Fitting a nanobody to a TnsA endonuclease N-terminal domain

This site on a bacterial TnsA endonuclease N-terminal domain-containing protein posed a mixed chemical problem. Acidic side chains and backbone groups needed polar partners to replace water, while aromatic rings and the hydrophobic start of the chain offered surfaces to cover. All structures and binding effects described here came from computation, not measurement.

Target sequence: MVINFFAEQCQSQTNQIKFGICDDPSPSKHPAYIDKENSHKWIAIVENNQGIAVVFTAIDNCIEILRPDGKMSSRCDCMLTYDSKIIFVELKERNYKNSEWIEDGDRQLRKTIEVFKHNYDLTDYKSKKAYIANRKKPHFQYSHKERMQKFRNDTGVRLSIENIIRIP

Starting nanobody: EVQLVESGGGLVQAGGSLGLSCSASGLTSSFPATGWYRQAPGKQREFVARINQPDIIRYADTVKGRFTISRDNAKNTVYLQMNSLKPEDTAVYYCSSKAGYNGEYWGQGTLVTVSS

Numbering ran sequentially along each chain, without an antibody scheme. At the start, the binder's Arg50 formed salt bridges with target Asp121 and Asp124, and its Arg58 with Asp124. The backbones of binder Ala33 and Gly100 hydrogen-bonded to those of target Asn119 and His118, respectively. Each variant was compared with the parent sequence, the best design up to that point.

With S30G/A99T, predicted binding came out stronger than for the parent sequence. Position 30 in CDR1 still only grazed target Asn4, and position 99 in CDR3 stayed at the fringe of target Met1, Val2 and His118. Elsewhere, binder Pro54 gained packing on target Phe6, while binder Tyr101 lost its packing on His118. The loops may have settled differently, but neither edit could be credited alone. Both were carried forward.

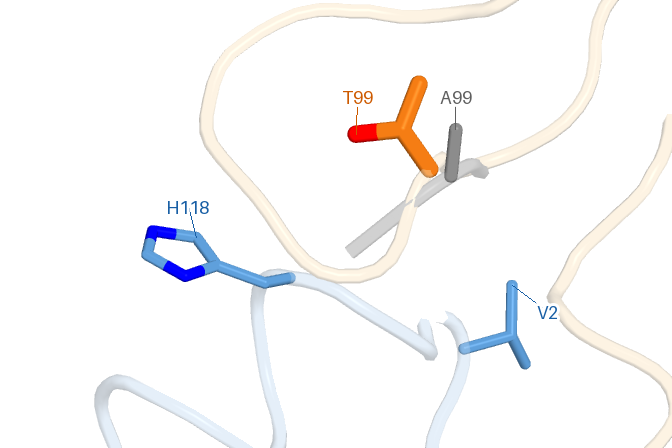
A99T beside target Val2 and His118, with the old side chain gray, the new one orange and target residues blue. Only one of the repeated predictions is pictured each time, with dashes for its possible hydrogen bonds; the discussion ignores those that don't recur across predictions.

Under R50N/T99V/G100Y, predicted affinity fell sharply, and no reliable binding pose emerged. Asparagine lacked the charge and reach with which CDR2 Arg50 had engaged the target aspartates. In CDR3, valine removed a hydroxyl, and tyrosine added bulk where Gly100 had met the target backbone. Any of these could have contributed.

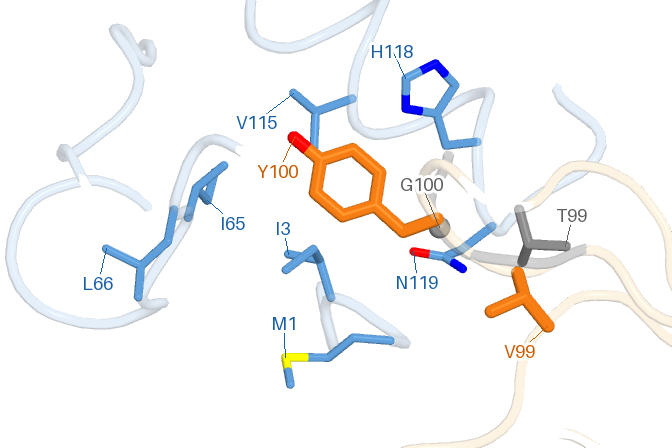
G100Y and T99V near target Met1, Ile3, Val115 and His118.

Y101F was classed as affinity-reducing in the prediction. The CDR3 tyrosine had packed on target Met1 and hydrogen-bonded to its backbone. Phenylalanine, lacking the hydroxyl, lay instead against target Ile3, Arg67, Pro68, Val115 and His118, and binder Pro54 lost its contact with Phe6. In this background, the new packing apparently did not repay the losses.

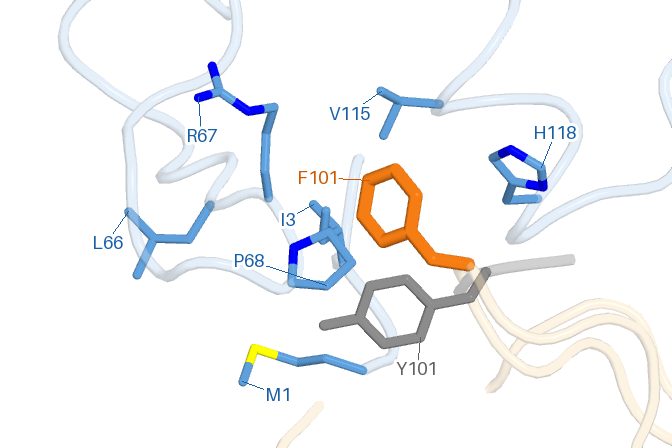
Y101F among target Met1, Ile3, Arg67, Pro68, Val115 and His118.

Next came L27M/G30D, and computed affinity worsened. In CDR1, Leu27 had brushed target Val2, whereas methionine made no lasting contact. Asp30 packed on target Asn4 more closely than glycine had, but burying part of a carboxylate without a charged partner may have been costly.

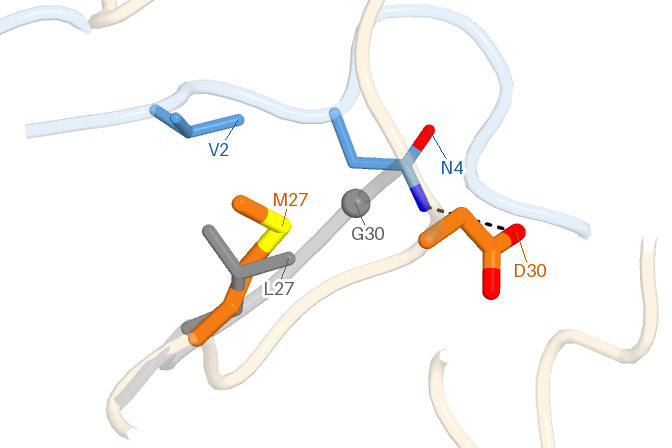
G30D and L27M near target Val2 and Asn4.

In terms of predicted binding, A33G/K98H/Y101F was an improvement over the parent sequence. CDR1 Gly33 gave up alanine's packing on target Tyr120 but kept the backbone bond to Asn119. In CDR3, His98 retained lysine's contacts with target His118 and Asn119, added packing on Tyr120 and Asp121, and hydrogen-bonded to Asp121. Phe101 lost the bond to Met1 and made only glancing contacts.

Binder Asn52 also gained packing on Tyr120 and a hydrogen bond to Asp121, and binder Ser29 settled against Asn4. Because Y101F alone had been unfavorable, the benefit probably depended on the other edits, perhaps with glycine making room for histidine's compact, polar ring. All three were carried forward.

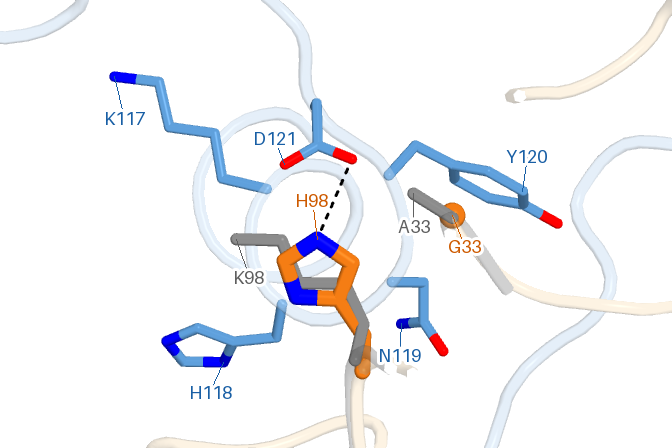
K98H and A33G beside target His118, Asn119, Tyr120 and Asp121.

With S29L/F101Y/N102S, modelled binding came out far weaker, with no dependable pose. Leucine replaced the small CDR1 serine lying on target Asn4, position 101 regained its hydroxyl, and a shorter serine replaced the CDR3 asparagine that had hydrogen-bonded to target His118. Crowding or a lost bond was plausible, but the effects could not be separated.

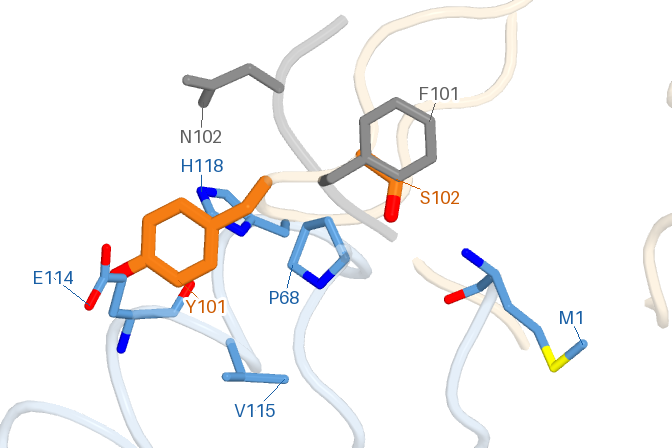
F101Y and N102S, laid onto the earlier design's pose, near target Met1, Pro68 and His118.

Under G30L/N52S, predicted affinity dropped steeply. CDR2 Asn52 had packed on target Tyr120 and Asp121, bonding to both the backbone and side chain of Asp121. Serine engaged Asp124 instead, and Leu30 lost glycine's light contacts with Val2 and Asn4. The pose shifted: binder Phe101 gained packing on His118, but Ser29 left Asn4, and Pro32 and Gly33 lost their hold on Asn119. Serine was probably too short to stand in for the amide, though leucine may also have disturbed CDR1.

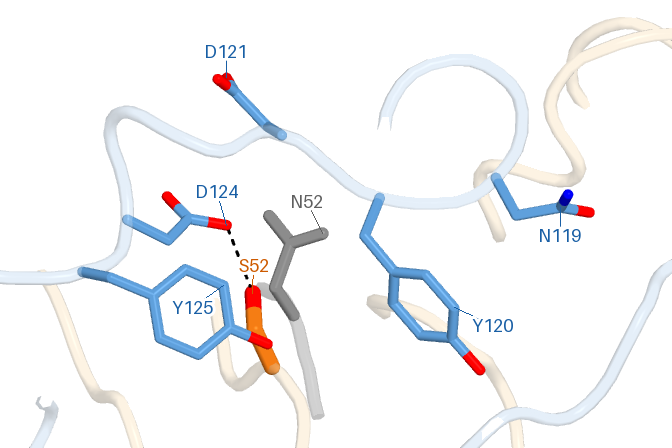
N52S near target Tyr120, Asp121 and Asp124.

R50H/N52W was classed as strongly affinity-reducing in the model, which found no convincing pose. Both CDR2 positions had gripped target Asp121. Histidine, shorter and mostly neutral, was an unlikely substitute for arginine's salt bridges, and tryptophan put a large ring where a small amide had fitted.

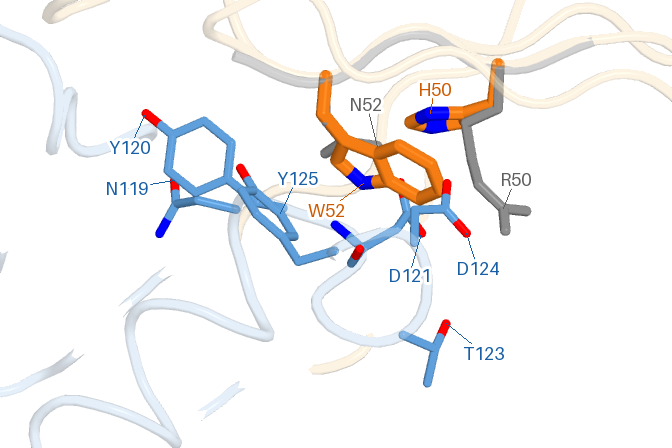
N52W and R50H, laid onto the earlier design's pose, near target Tyr120, Asp121 and Asp124.

The next edit was I56L, and computed affinity worsened greatly. CDR2 Ile56 had packed on target Ser84, Asp124 and Tyr125, and leucine lost the contact with Asp124. Since these side chains are isomers, the result suggested that shape mattered, with isoleucine's branch near the backbone fitting this surface better.

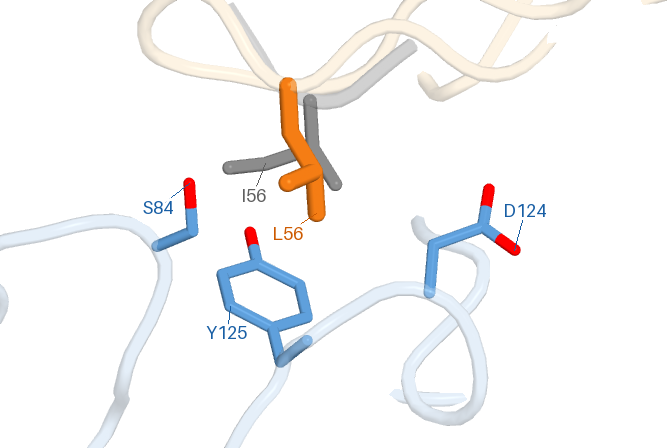
I56L against target Ser84, Asp124 and Tyr125.

For predicted binding, F31I/I56L/H98N was a large step backward, leaving no trustworthy pose. CDR1 Phe31 had only skimmed target Tyr120, while asparagine at 98 removed the ring that had spanned target His118 through Asp121. I56L had already been costly alone, so little could be concluded about its companions.

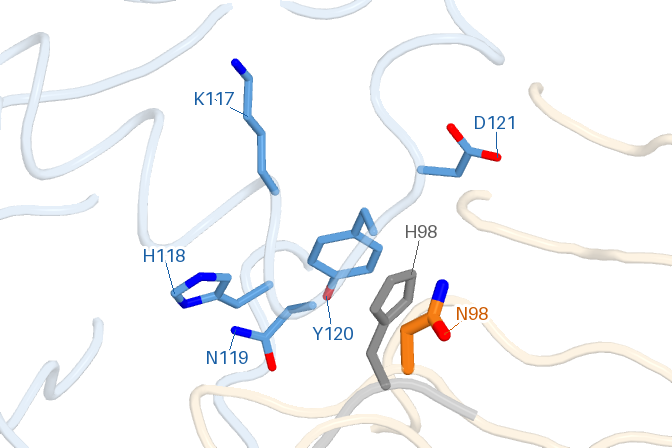
H98N beside target His118, Asn119, Tyr120 and Asp121.

With Q53Y/N102T, binding was predicted to be much weaker, and the pose became uncertain. CDR2 Gln53 had packed on target Phe6 and Tyr120 and made a backbone hydrogen bond with Tyr125. A rigid ring may have fitted poorly among these aromatics, or threonine at 102 may have failed to reach target His118.

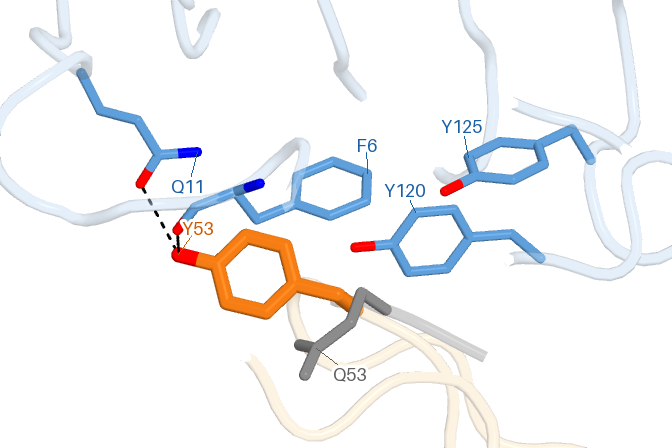
Q53Y near target Phe6, Tyr120 and Tyr125.

Under G33F/G100V, modelled affinity moved far downward, and no credible pose remained. These glycines had made backbone bonds with target Asn119 and His118. Added bulk probably hindered such a close approach, consistent with the earlier variant carrying tyrosine at 100.

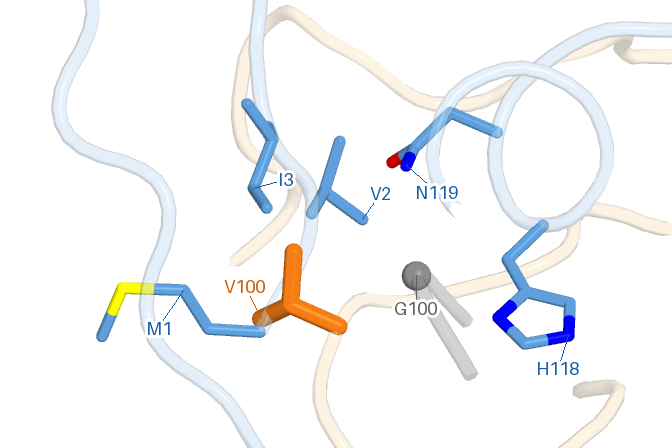
G100V, laid onto the earlier design's pose, near target Met1, Val2, His118 and Asn119.

I57T was classed as affinity-enhancing in the prediction. Neither isoleucine nor threonine at this CDR2 position touched the target consistently, so the contacts did not explain the gain. Threonine kept the branched shape while adding polarity, possibly suiting the stretch between binder Ile56 and Arg58. The edit was carried forward.

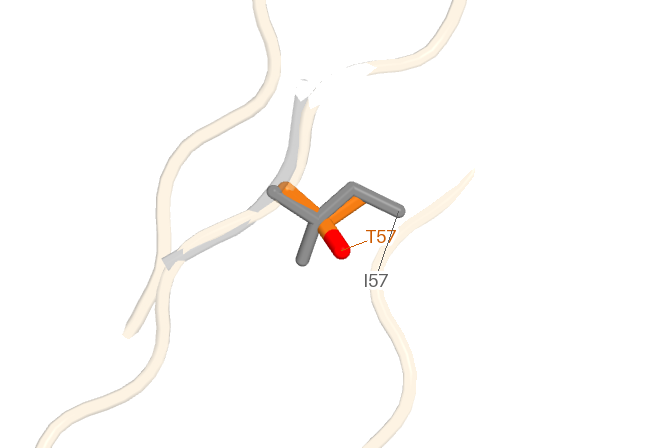
I57T, with no target residue close enough to be drawn.

R50N/Q53M followed, and computed affinity worsened severely, without a well-defined pose. Methionine removed the amide of Gln53 beside target Phe6 and Tyr120, and asparagine took away the charge facing Asp121 and Asp124. Every variant replacing Arg50 had fared this way, which implicated its salt bridges, although it was never edited alone.

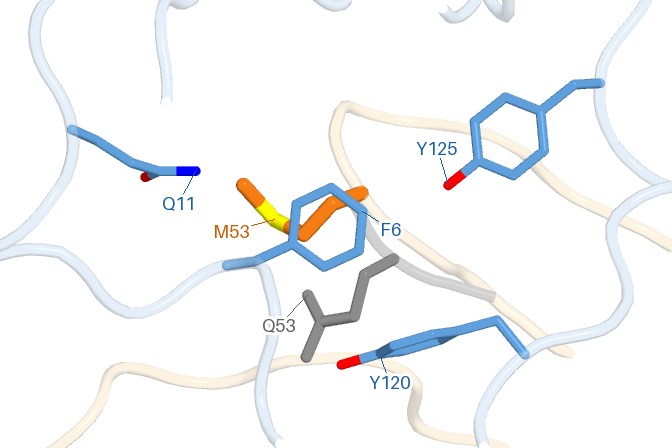
Q53M near target Phe6, Tyr120 and Tyr125.

In terms of expected binding, S29H/F101Y fell far behind the parent sequence. His29 only grazed target Asn4, where serine had packed. Tyr101 kept phenylalanine's contact with target Pro68 and added His118, but did not recover the bond to Met1. Binder Pro32 lost its packing on Asn119, and Asn52 lost a hydrogen bond to Asp121 and packing on Tyr125. The edits seemed to loosen the center of the interface from its edges.

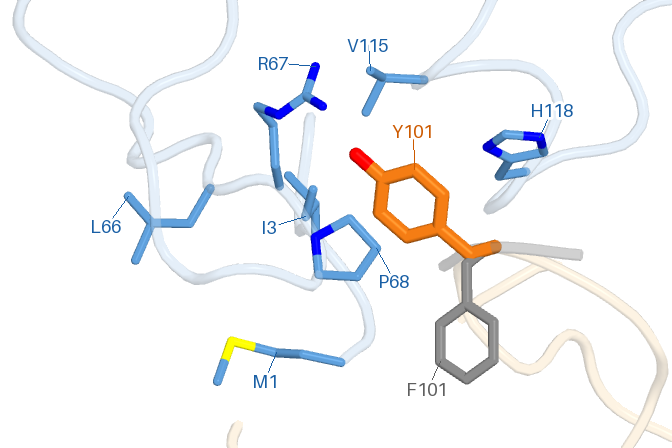
F101Y near target Met1, Pro68 and His118.

The best design overall carried S30G/A33G/I57T/K98H/A99T/Y101F. It was predicted to bind far better than the starting nanobody, with a confidently modelled interface in which binder Thr99 made backbone hydrogen bonds with target Met1 and Val2.

Final sequence: EVQLVESGGGLVQAGGSLGLSCSASGLTSGFPGTGWYRQAPGKQREFVARINQPDITRYADTVKGRFTISRDNAKNTVYLQMNSLKPEDTAVYYCSSHTGFNGEYWGQGTLVTVSS

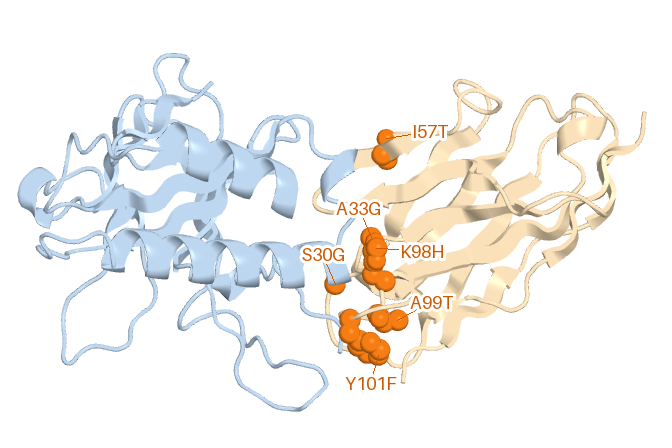
The whole final complex, with the target pale blue, the binder pale orange and side chains that differ from the start as orange spheres.

The predictions favored a binder built around the target stretch from His118 to Tyr125. Long cationic side chains, Arg50 and Arg58, met its aspartates, supported by the hydrogen-bonding amide of Asn52 and the polar ring of His98. Glycines at binder positions 33 and 100 allowed close backbone pairing, Asn102 bonded to target His118, Gln53 lay against Phe6 and Tyr120, and Ile56 fitted Ser84, Asp124 and Tyr125. At the edges, the favored binder had small residues at 29 and 30, threonine at 57, and phenylalanine at 101 only alongside Gly33 and His98.

The predictions argued against removing the charge at 50, replacing the amide at 52, putting leucine at 56, or adding bulk at 29, 30, 33 or 100. Of these, only the warning at 56 rested on an isolated edit.